The target was a DUF4019 domain-containing protein from Aeromonas.

Target sequence: MKKGLVTFTCLVSFFVAAQENDALSVARAWLETVDAGYYNQSYELTDNAFKSELSVSQWHDALDKFRHPLGMVVLRSEIALEKSECLPGRPDGKYMIIQFITKFEYAGSASETITLSKDSGDWLPVGYFIK

Starting nanobody, numbered sequentially along the chain: EVQLVESGGGLVQPGGSLRLSCAASGFTFSDYFMHWVRQAPGKGLEWIGRISLLEKTYYAPSLKSLVTISRDNSKNTLYLQMNSLRAEDTATYYCVRVPPGGTPLEYGHWGQGTTVTVSS

All structures and binding outcomes described here were computed, and none was measured in an assay.

The first variant, F33Y/P100M, combined two replacements in the binder: F33 in CDR1 had rested against target E53, and P100 in CDR3 against target L54. The predicted consequence was strengthened binding, and the variant became the reference, the design on which further replacements were made. Y33 kept its packing and added a hydrogen bond to target E53, while the longer M100 reached target W59 and Y128. Either the hydroxyl or the added hydrophobic contact could have helped, but their effects were not separated.

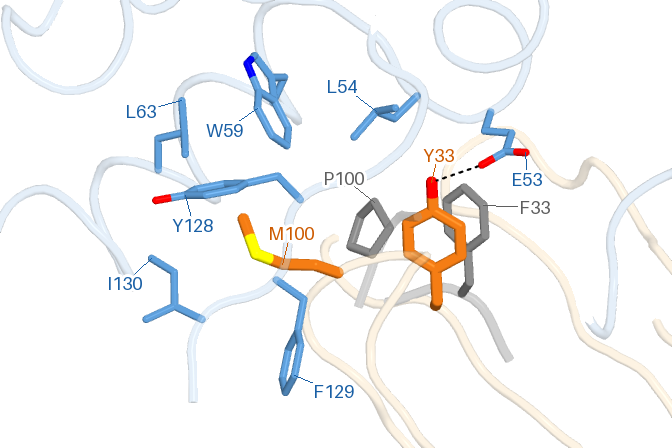
F33Y/P100M, with old side chains in gray, new ones in orange and target residues, including E53, L54, W59 and Y128, in blue. Here and below, any dashes link polar atoms that lie close in one sampled model; the text counts only contacts that most of the models share.

G102W replaced a CDR3 glycine that only grazed target F129. Modelled binding improved greatly, and the replacement was carried forward. In a shifted pose, the tryptophan lay against target A49, F50, E53, R90, Y95, S117 and V126 and hydrogen-bonded to E53, while its backbone bonded to target T115 and V126. The large indole probably filled a partly hydrophobic site that glycine had left vacant.

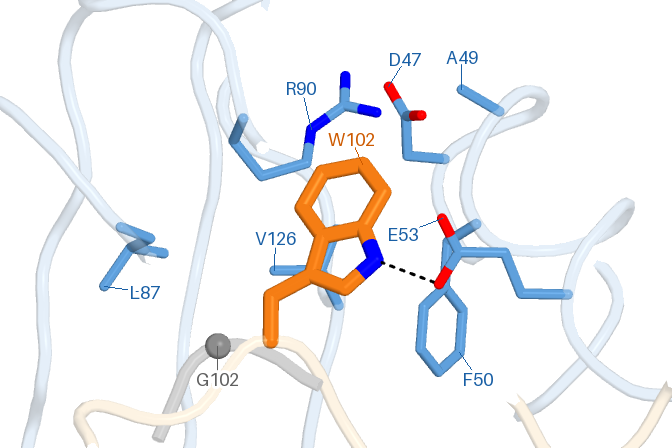
G102W near target A49, F50, E53, R90 and V126, with the old binder superimposed on the new pose.

W102Y exchanged that extensively packed indole for a phenol. Predicted affinity moved sharply downward, and the reference was kept. Y102 retained the backbone bond to target V126 but lay against target L87, P88 and T115, without the bond to E53. The smaller ring apparently could not reproduce the fit of tryptophan.

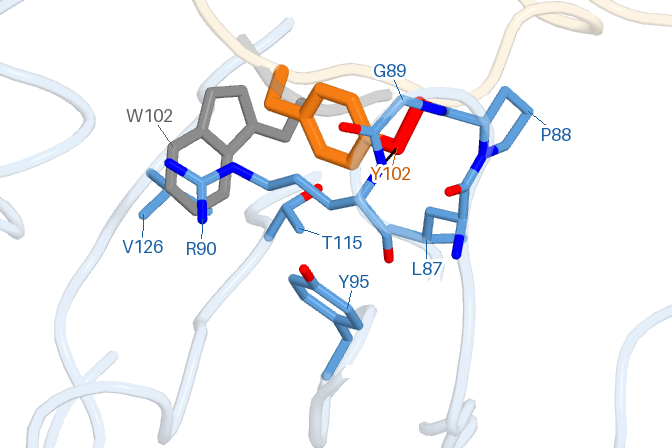
W102Y with target L87, P88, T115 and V126.

P99A altered a CDR3 proline that contacted target F129. Computed binding came out weaker than for the reference. Alanine still touched F129, but binder W102 lost contact with target Y95 and S117. The rigid proline may have helped to hold the loop in a shape that seated the tryptophan.

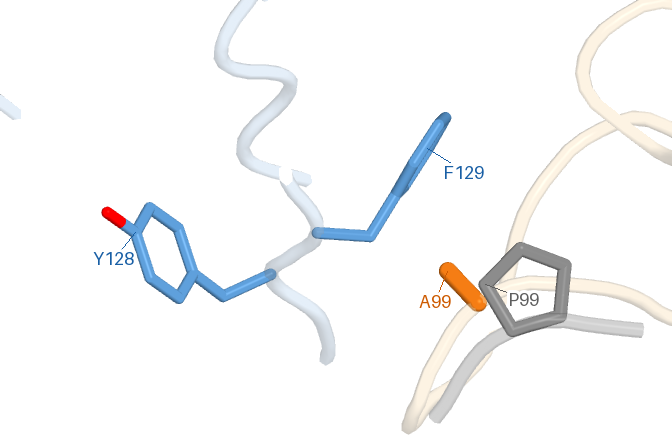
P99A beside target Y128 and F129.

T103D placed a carboxylate where a CDR3 threonine had leaned on target F129. The predicted consequence was greatly weakened binding. D103 only brushed target P88, the pose shifted, and the salt bridge from binder D31 to target K65 disappeared. A charged group was probably a poor partner for the aromatic surface of F129.

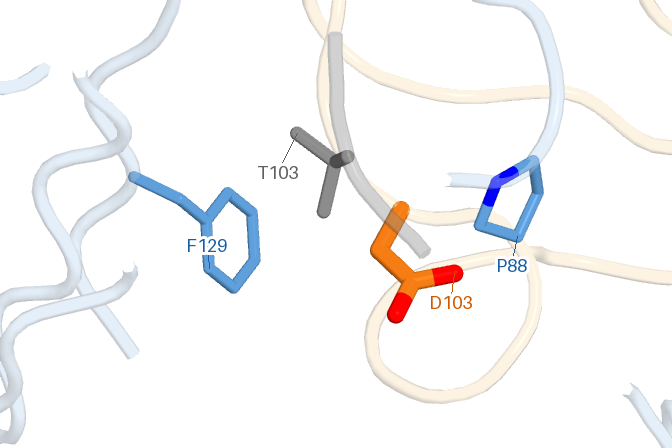
T103D with target P88 and F129.

R50D/L54Y changed two CDR2 residues. Binder R50 had formed a salt bridge with target E53 and a hydrogen bond to the target P88 backbone; binder L54 had touched target E53 and L54 and shared a backbone bond with E53. Predicted binding deteriorated severely. No reliable pose emerged, so contacts could not explain the result. Repulsion between D50 and target E53 was plausible, but neither replacement could be singled out.

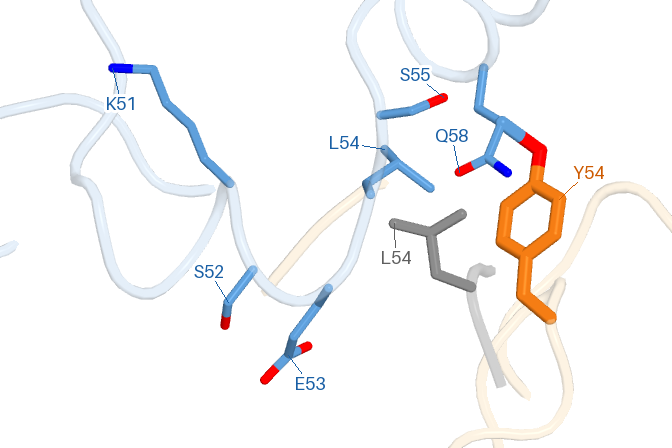
The L54Y replacement near target S52, E53, L54 and Q58.

W102N put a small amide in place of the indole that spanned target F50, E53, Y95 and their neighbors. Predicted affinity did not move appreciably, and the reference retained tryptophan. In a shifted pose, N102 hydrogen-bonded to target T115 and the Y128 backbone and lay along target G127 to F129. This alternative arrangement seemed to compensate for the lost packing.

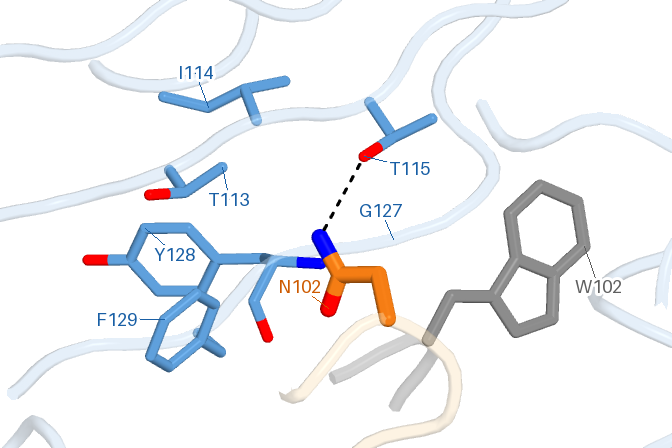
W102N near target T115, G127, Y128 and F129, with the old binder superimposed on the new pose.

K56Y replaced a CDR2 lysine in marginal contact with target S52 and E53. Modelled binding came out much weaker than for the reference. Y56 packed against target E53, but binder L53 and Y58 both lost their hydrogen bonds to that glutamate. The ring may have disturbed a polar network worth more than the contact it added.

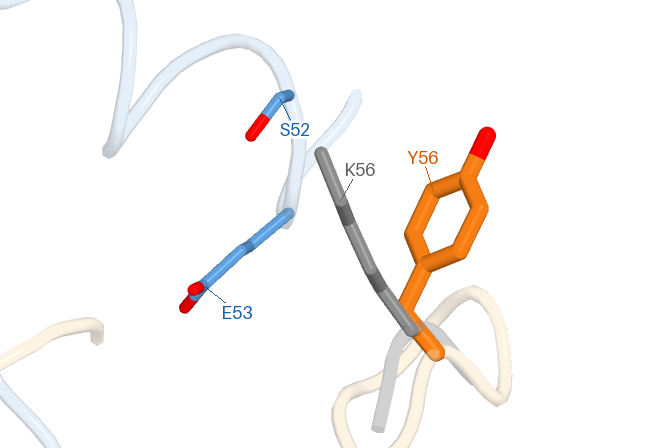
K56Y beside target S52 and E53.

W102F substituted a plain phenyl ring for the tryptophan that was hydrogen-bonded to target E53. The computed consequence was a large loss of binding. F102 kept the backbone bonds to target T115 and V126, but lost the E53 bond and the contacts with target A49, F50, Y95 and S117. Aromatic character alone appeared insufficient.

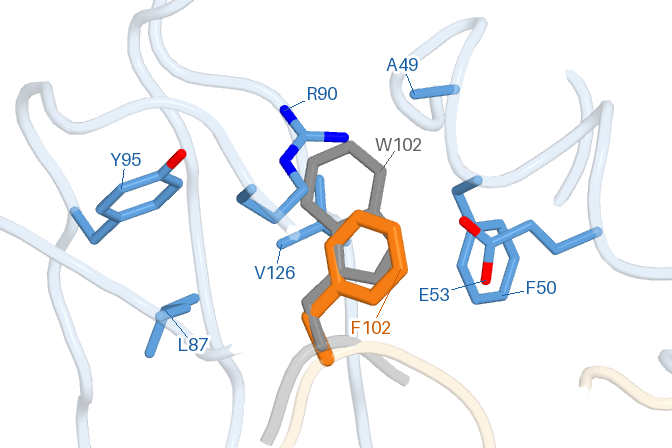
W102F with target F50, E53, R90, Y95 and V126.

R50I removed the binder arginine that bonded to target E53 and P88 while lying near the like-charged target R90. Predicted binding deteriorated. I50 made only glancing contact with R90, and binder L53 lost its backbone bond to target Q58. Any relief of repulsion was probably outweighed by the lost salt bridge and hydrogen bonds.

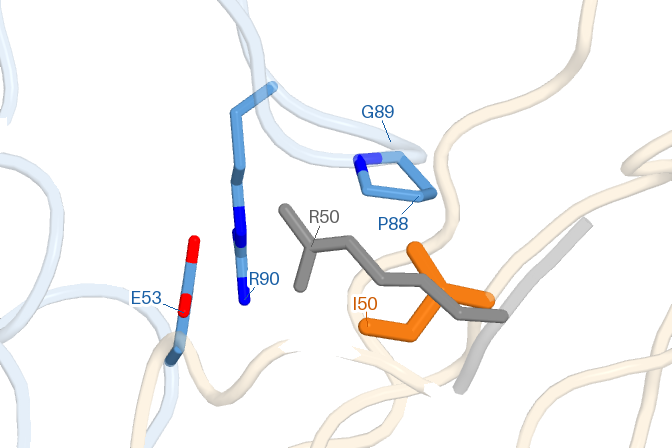
R50I with target E53, P88, G89 and R90.

G101P replaced a CDR3 glycine that lightly touched target F50, V126 and G127. Computed affinity moved far downward. Although P101 packed against target F50 and L54, binder M100 lost contact with target L54, and binder W102 with target A49. The loop may have needed the small size or backbone freedom of glycine to place both neighbors.

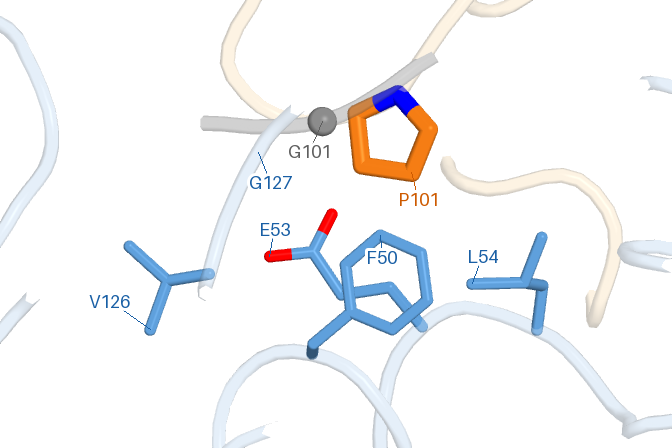
G101P near target F50, L54, V126 and G127.

W102Q introduced a flexible amide where tryptophan had been lodged among target F50, Y95 and V126. Predicted binding came out far weaker than for the reference. Q102 contacted only target F129, and binder D31 lost its salt bridge to target K65. One methylene longer than asparagine, glutamine apparently could not make the same compensating hydrogen bonds.

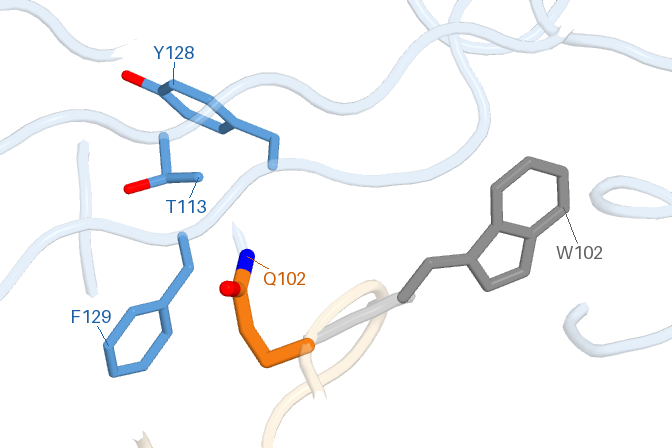
W102Q near target T113, Y128 and F129, with the old binder superimposed on the new pose.

W102P replaced the same tryptophan, whose backbone had bonded to target T115 and V126. The modelled consequence was severely weakened binding. P102 touched target L87, R90 and V126 but made neither bond. Its small ring, constrained backbone and missing amide hydrogen probably all contributed.

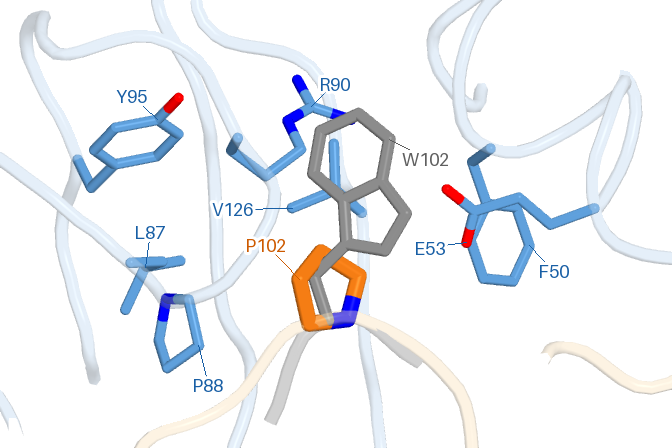
W102P with target L87, R90, Y95 and V126.

T103Y enlarged the CDR3 threonine that rested on target F129. Predicted binding improved, and this variant became the reference. Y103 packed against target T115, G127 and F129 and hydrogen-bonded to the target backbone at T113, G127 and Y128; binder Y107 also gained a bond to target E82. Tyrosine likely suited these strands by combining a broad ring with hydrogen-bonding capacity.

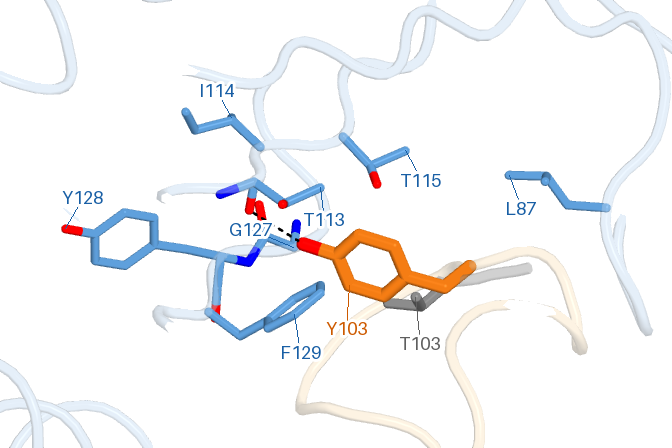
T103Y with target T113, T115, G127, Y128 and F129.

Y33R replaced the CDR1 tyrosine that both packed against and hydrogen-bonded to target E53. Expected affinity moved steeply downward. R33 formed a salt bridge with E53 but lacked the packing, and binder K56 lost its bond to target S52. With binder R50 already pairing with that glutamate, a second positive charge was perhaps less useful than the ring.

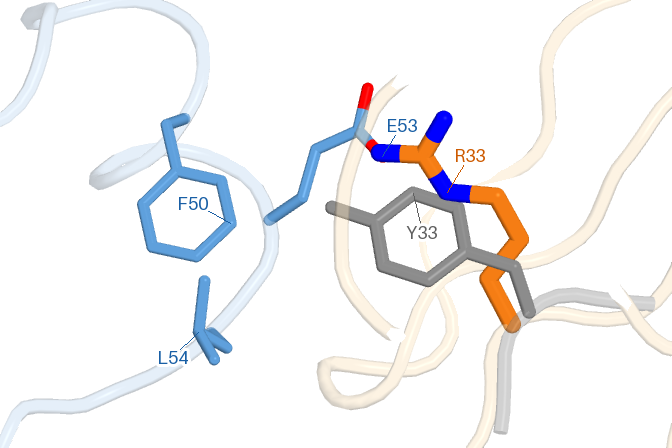
Y33R beside target F50, E53 and L54.

R50S shortened the CDR2 side chain that linked the binder to target E53 and the P88 backbone. Computed binding came out far weaker than for the reference. S50 had no stable contact with the target, the pose shifted, and binder H35 lost contact with target P88. As with isoleucine, the result suggested that the reach and charge of arginine mattered here.

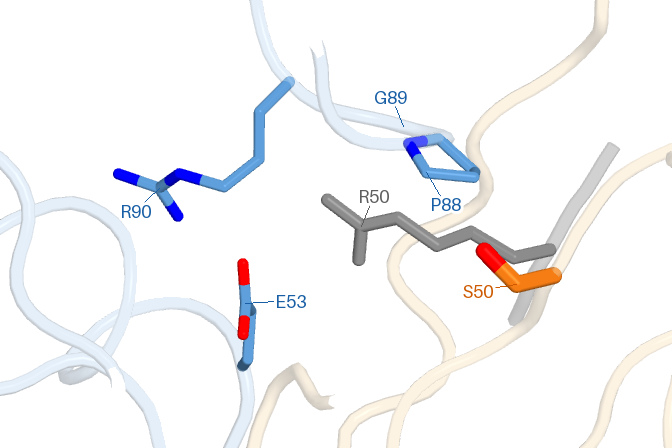
R50S with target E53, P88, G89 and R90.

The best design carried F33Y/P100M/G102W/T103Y. It was predicted to bind far better than the starting nanobody, and its interface was modelled with confidence.

Final sequence: EVQLVESGGGLVQPGGSLRLSCAASGFTFSDYYMHWVRQAPGKGLEWIGRISLLEKTYYAPSLKSLVTISRDNSKNTLYLQMNSLRAEDTATYYCVRVPMGWYPLEYGHWGQGTTVTVSS

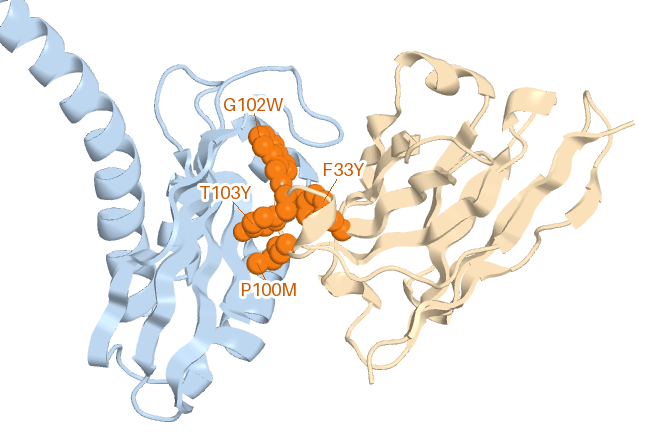
The final complex, with the target in pale blue, the binder in pale orange and the side chains that differ from the start as orange spheres.

Overall, the predictions favored a binder that surrounded target E53 with complementary partners: arginine at position 50 for the salt bridge, tyrosines at 33 and 58 for packing and hydrogen bonds, and CDR2 residues 52 to 54 for bonds to its backbone. In CDR3, they favored tryptophan at 102 against target F50, Y95 and V126, and tyrosine at 103 along the target strands bearing T113 and F129. Binder M100 added hydrophobic contact with target L54, W59, A62 and F66, although its benefit was never tested alone. Binder P99 and G101 were best retained, probably for loop shape.

The changes to avoid, by the same predictions, were loss of binder R50, arginine at 33, tyrosine at 56 and aspartate at 103. At binder position 102, smaller aromatics, glutamine and proline were all strongly disfavored, and of the alternatives tried only asparagine, in a different pose, roughly matched tryptophan.